Side-chain changes in a minibinder against RsfS

The target was ribosomal silencing factor RsfS from unclassified Candidatus Omnitrophota: MRSKEKALLVVELAKAKLAEDIVILDMRKVSSITDFFVIASASSTKRCQAIAENIELGLSKKEKSTSKIEGYREGLWVLVDAYDVVAHIFYTDVRKFYNLEGLWGDAPRVNLCHKKKKARSKKTSTRR

The starting binder had 79 residues: MNFLKYSLRTVIIVLLTLILIYYLKGGKKKREKAKEFIKELLEMYEAGKSVEEAEKLYNKYSKYFGDIFKKAAEVFFNN

Predicted complex (target, then binder):
Amino acid sequence: MRSKEKALLVVELAKAKLAEDIVILDMRKVSSITDFFVIASASSTKRCQAIAENIELGLSKKEKSTSKIEGYREGLWVLVDAYDVVAHIFYTDVRKFYNLEGLWGDAPRVNLCHKKKKARSKKTSTRR
Amino acid sequence: MNFLKYSLRTVIIVLLTLILIYYLKGGKKKREKAKEFIKELLEMYEAGKSVEEAEKLYNKYSKYFGDIFKKAAEVFFNN
């Protein structure tokens, strides 16, 4: 599976566990350390844990690849490191308290909806 | 902060995530320091340096990015 398809799968697995405010950052032009960051939030530390578990399980089933979870015990900022995709799951109270919302609101993003509509036959531009 | 709890890869990813997001909001001077920090983080990762060296690098640069950046880092490394 290509790393972008893997990032989109991570988004689907996060949505299945009610992740909020999901953003994909394209890291391929920034660093060789990974291809994509997936950033998401959840309303409780227990839900952050459940999202991380679902991502790990879903990647294992469909990619037969391993991932490593960090920060799981606290559930405040949980990292799912799948090598070419890294998911960051934040507890929303932590995000709100430290004003982290402003930190990723301006970051470059992968356009989740427009790419799917354009992939059929059109070039890269939709908004003409 | 307890960087020693984590692998070098984890430390670099977390710091890179914070600084990349912060970089987009900063003025020109803060962007220059952010670029320096990013470069050194990536070089450190490629060289396989120690977590202790990563902590020293963080301490060197964290003063340029303010309290919100430091508190965000503490969320991961202290909890």

The target site centered on a largely hydrophobic sheet carrying Phe37, Trp77, Leu79, Val86 and His88, with acidic Glu70 and Asp81 alongside. It was bordered by a target loop holding Ser31, Ser32 and Ile33 and a helix holding Tyr98. The binder laid its first helix across the sheet, its second beside that loop and its fourth near target Trp77 and Tyr98.

All structures and binding outcomes here were computed, and none came from experiment. Each trial was compared with the parent sequence, the best design up to that point, and its changes, always in the binder, were kept only if predicted binding improved.

Trial 1, K25N with F76R, gave a predicted loss. Binder Phe76 had rested against target Glu70, Trp77 and Leu79, whereas arginine kept only Trp77, and binder residue 25 moved from target Gly102 and Leu103 to Asn99. The pose also shifted, leaving each change's share unclear.

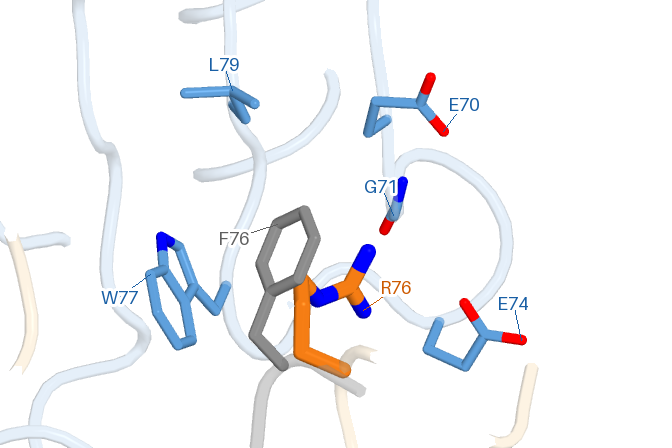
F76R is shown with the old side chain in gray, the new in orange, and target residues including Glu70, Trp77 and Leu79 in blue. Only one of the repeated predictions is pictured each time, with dashes for its possible hydrogen bonds; the description keeps to bonds found in a majority of the models.

In trial 2, L20T and F76V greatly reduced predicted binding. Threonine gave up the contacts of binder Leu20 with target Met27 and Val30, while valine reached target Trp77 but no longer Glu70 or Leu79. Both smaller side chains probably left hydrophobic surface uncovered.

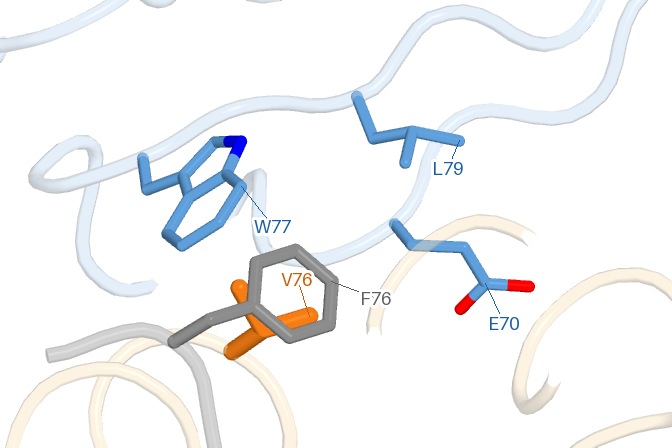
F76V is shown beside target Glu70, Trp77 and Leu79.

Trial 3, Y6H, left predicted binding about unchanged. Tyrosine had leaned on target Glu70 and histidine hydrogen-bonded to it, as binder Thr10 now did too. Such bonds may gain little when water can satisfy the same groups.

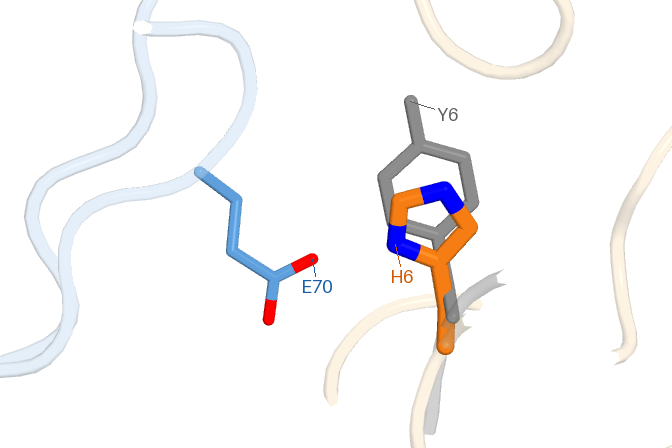
Y6H is shown next to target Glu70.

Trial 4 combined T17S, I68M and N79K and was predicted to bind about as well as the parent sequence. Binder residue 17 lost its hydrogen bond to target His88, and residue 79 left target Glu74, while methionine sat closer to target Tyr98 than isoleucine had. These effects may have been small or may have canceled.

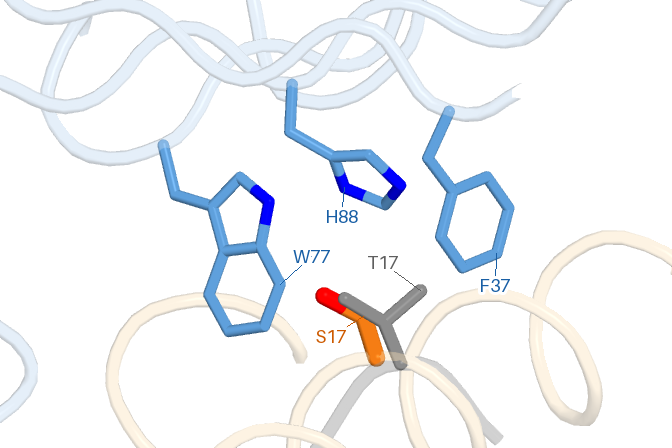
T17S is shown with target Phe37, Trp77 and His88.

The calculation strongly disfavored R9M, I68V and A72I in trial 5. No reliable pose emerged, so the new contacts could not be read. Binder Arg9 had formed a salt bridge with target Asp81 and hydrogen bonds to the target backbone at Ile33 and Tyr83. A methionine side chain can do neither, a plausible cause, though the other changes could have contributed.

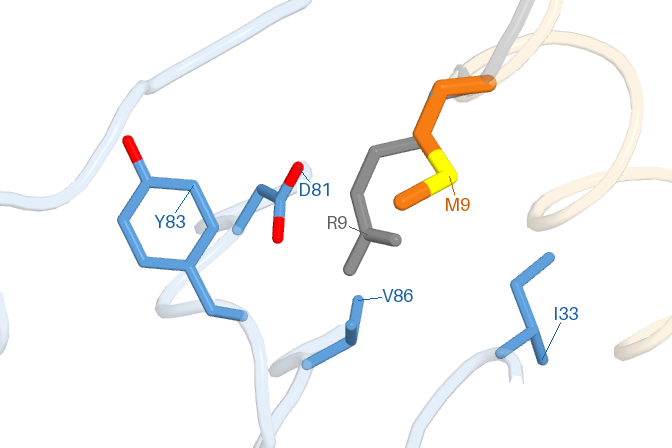
R9M is shown with target Ile33, Asp81, Tyr83 and Val86.

With L16F in trial 6, predicted binding held steady. Leucine had touched target Met27, and the larger ring also reached target Val30, Ser31 and Phe37, while binder Leu24 lost target Ala107. The wider coverage did not explain the flat result.

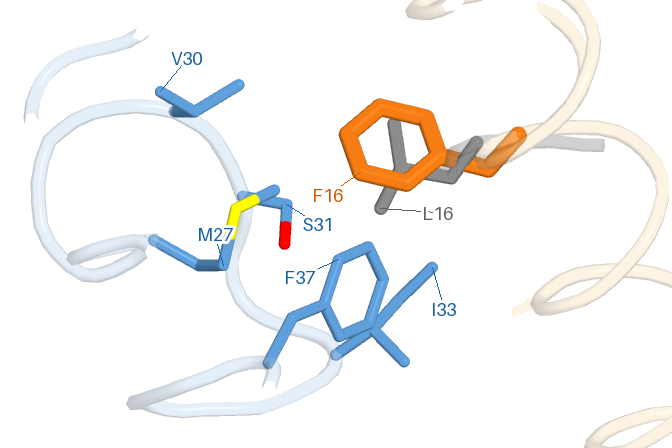
L16F is shown among target Met27, Val30, Ser31 and Phe37.

Trial 7, L42E with N79Q, produced a predicted gain, and both changes entered the parent sequence. Where leucine had only touched target Ser31, glutamate hydrogen-bonded to Ser31 and Ser32, including the latter's backbone. Glutamine kept asparagine's contact with target Glu74, added Gly71 and bonded to the target backbone at Leu76 and Trp77. Both seemed to suit these polar edges, but neither was tested alone.

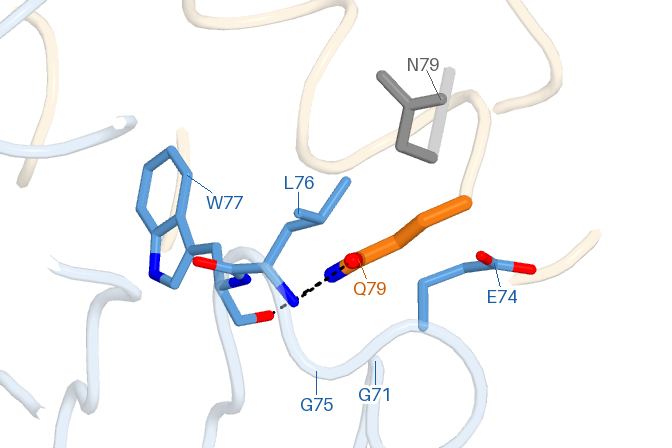
N79Q is shown with target Gly71, Glu74, Leu76 and Trp77.

Trial 8 introduced I13E, Y45E and Q79R, for a large predicted loss. Binder Ile13 had nestled among target Ile33, Phe37 and Val86, and glutamate brought a negative charge into that hydrophobic patch, close to target Asp81, which probably repelled it. Binder Arg79 also lost the backbone bonds, whereas residue 45 still touched target Ile33.

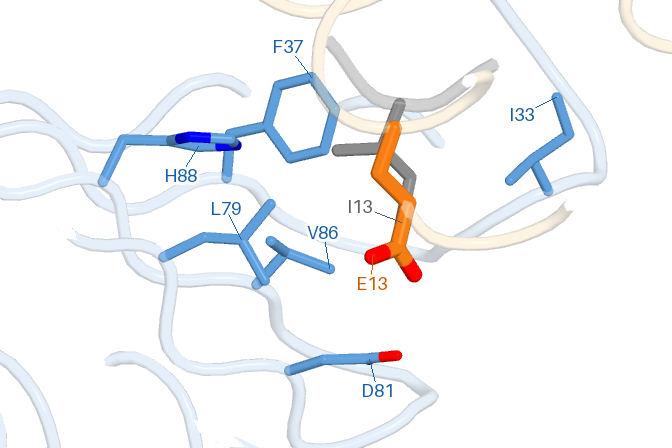
I13E is shown near target Ile33, Phe37, Asp81 and Val86.

In trial 9, R9I and K25M reduced predicted binding. Isoleucine lost arginine's salt bridge and backbone bonds, touching target Arg127 instead, and binder Ile12 and Ile13 parted from target Ile33. Binder residue 25 left target Gly102 and merely grazed Asn99. The arginine may therefore have helped seat its neighbors.

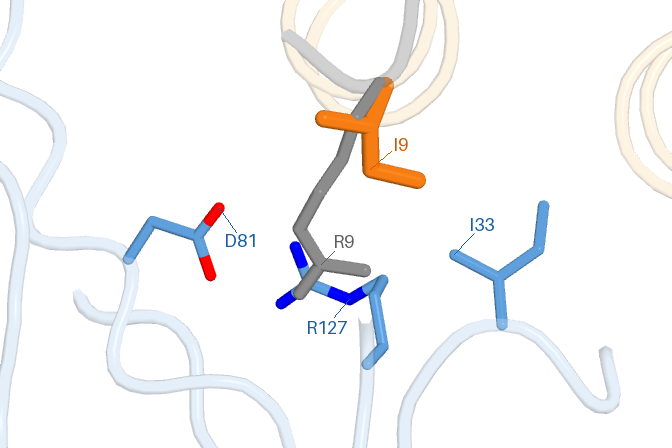
R9I is shown with target Ile33, Asp81 and Arg127, the old binder overlaid on the new pose.

Trial 10, with R9K, T17N and L18W, was predicted to bind much worse. Lysine preserved the salt bridge to target Asp81 but lost the backbone bond to Ile33. Binder residue 17 switched its hydrogen bond from target His88 to Trp104, and residue 18 moved from target Trp77 to Tyr98. Keeping the positive charge was not enough in this combination.

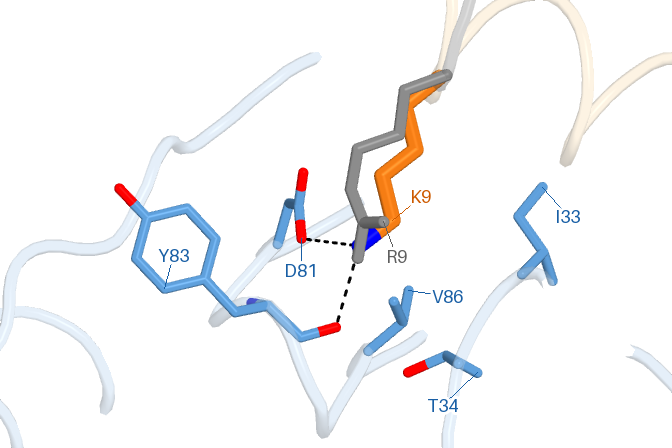
R9K is shown beside target Ile33, Asp81 and Tyr83.

In trial 11, I19A, I68K and A72V improved predicted binding and were carried forward together. Valine retained alanine's contact with target Tyr98 and added Trp77, perhaps filling space between the rings. Binder residue 68 moved from target Tyr98 to Asn99, while residue 19 had no lasting target contact before or after. No single change could be credited.

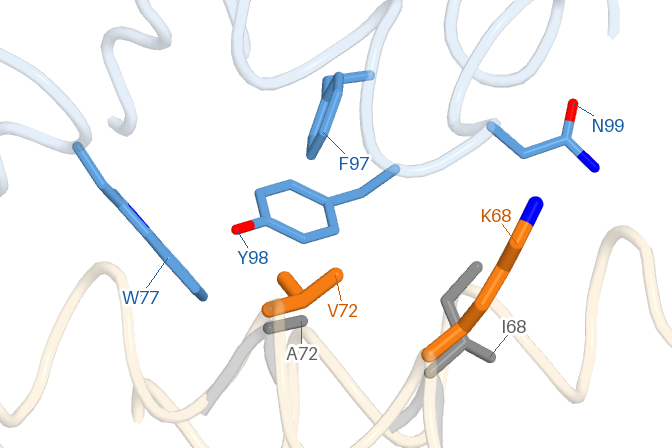
A72V and I68K are shown with target Trp77, Phe97, Tyr98 and Asn99.

Trial 12 made E42L, V75A and Q79N and was strongly disfavored by the calculation. Leucine lost the hydrogen bonds to target Ser31 and Ser32, and asparagine traded the backbone bonds for a bond to target Arg73. Binder Val75 had touched target Leu76, Val94 and Tyr98, but alanine only brushed Leu76. Polar and hydrophobic losses probably added up.

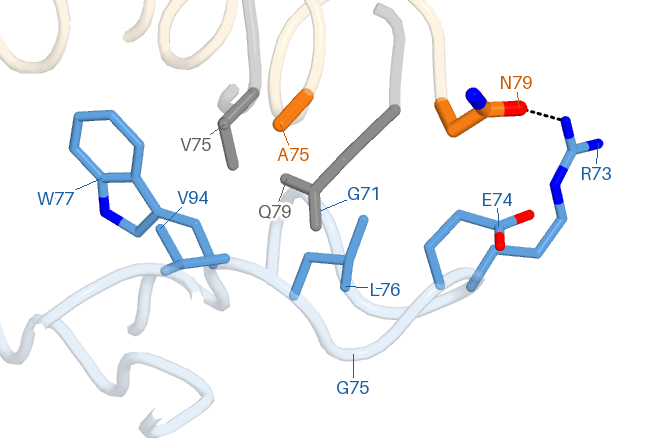
Q79N and V75A are shown with target Arg73, Glu74, Leu76, Trp77 and Val94.

Trial 13, V75M alone, gave a predicted gain and joined the parent sequence. Methionine kept target Leu76 and Tyr98 and exchanged Val94 for Trp77, its longer, flexible chain plausibly fitting the aromatic surface better. Binder Lys68 also gained a hydrogen bond to the backbone of target Phe97.

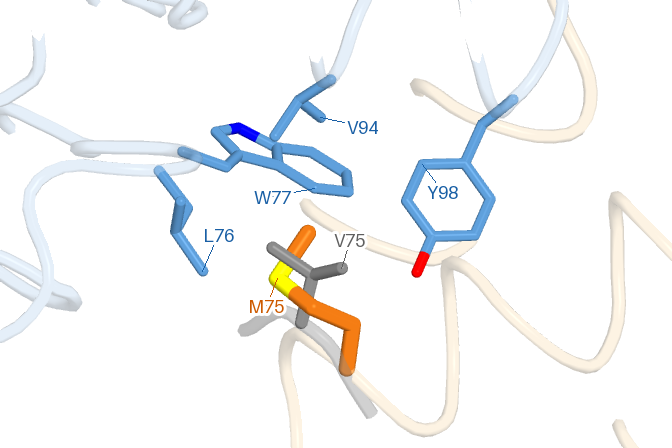
V75M is shown among target Leu76, Trp77, Val94 and Tyr98.

After I21S, L24G and E42L in trial 14, predicted binding was reduced. Leucine again forfeited glutamate's bonds to the target serines. Binder residue 21 lost target Leu100 but kept Leu103, and residue 24, already marginal, lost contact. Glycine may also have loosened the helix.

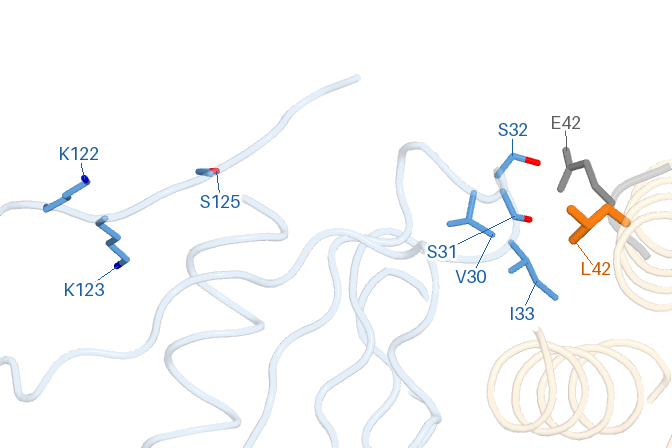
E42L is shown beside target Val30, Ser31, Ser32 and Ile33.

Trial 15 combined Y23E, R31D and F76Y and was predicted to bind worse. Binder residue 23 let go of target Leu112, and residue 31 stayed off the interface. Binder Tyr76 kept target Trp77 but lost Leu79, as arginine and valine had, suggesting that phenylalanine fitted best, although no replacement was isolated.

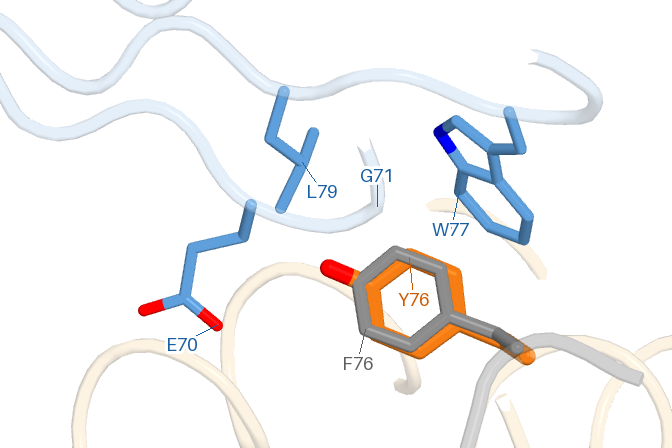
F76Y is shown with target Glu70, Gly71, Trp77 and Leu79.

In trial 16, I21S, R31K and E46K made little difference to predicted binding. Serine again kept only target Leu103, binder residue 31 remained out of contact, and residue 46 still skimmed target Ser32. Tolerance of I21S here pointed toward E42L or L24G as the source of the loss in trial 14.

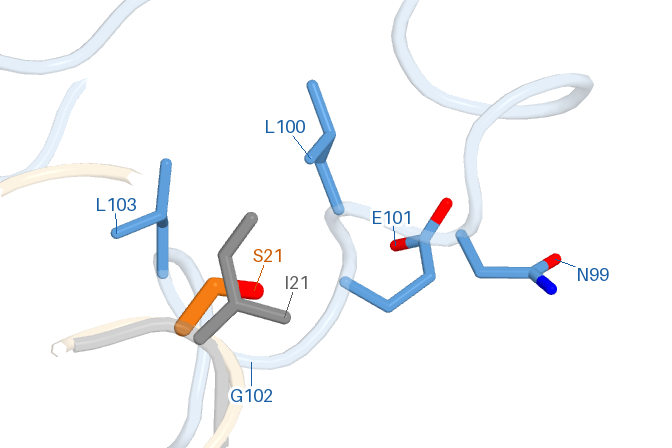
I21S is shown near target Leu100, Gly102 and Leu103.

Trial 17, K68L, brought a predicted loss. Leucine stayed against target Tyr98 but could not supply lysine's hydrogen bond to the backbone of target Phe97, so that bond probably mattered in this parent sequence.

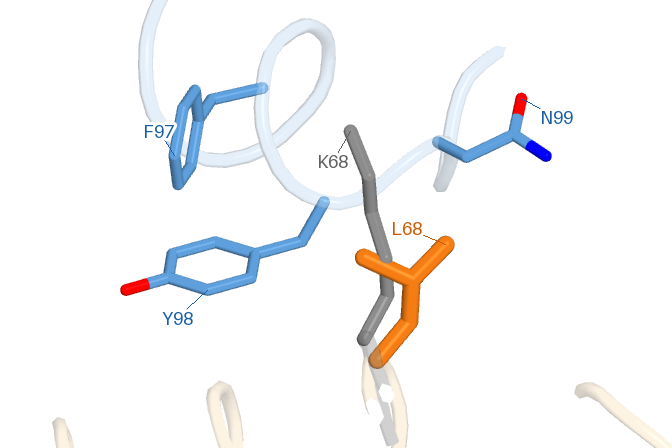
K68L is shown beside target Phe97, Tyr98 and Asn99.

The best design was that of trial 13, carrying I19A, L42E, I68K, A72V, V75M and N79Q. It was predicted to bind far better than the start, with a confidently modelled interface.

Its sequence was: MNFLKYSLRTVIIVLLTLALIYYLKGGKKKREKAKEFIKELEEMYEAGKSVEEAEKLYNKYSKYFGDKFKKVAEMFFNQ

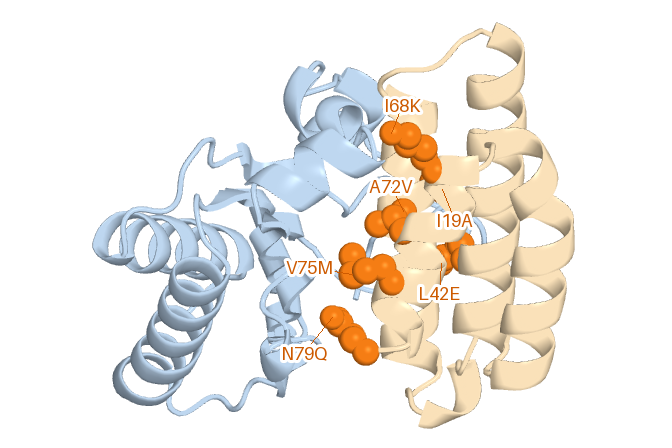
The final complex is shown with the target in pale blue, the binder in pale orange and side chains differing from the start as orange spheres.

Overall, the predictions favored a hydrophobic center held by polar contacts at its edges. In the center, binder Ile13 and Leu20 covered the target patch formed by Met27, Ile33, Phe37 and Val86, while binder Val72, Met75 and Phe76 gathered around target Trp77, Leu79 and Tyr98. At the edges, the favored binder residues were Arg9 for target Asp81 and nearby backbone, Glu42 for target Ser31 and Ser32, and Lys68 and Gln79 for the target backbone at Phe97 and Trp77. Only the preferences at positions 68 and 75 rested on single changes.

Binder positions 6, 16, 21 and 46 tolerated the alternatives tried. The calculation disfavored variants that placed an acid near target Asp81, replaced binder Arg9 or Phe76, shrank the hydrophobic side chains at binder positions 20 or 75, or exchanged binder Glu42 or Lys68 for leucine.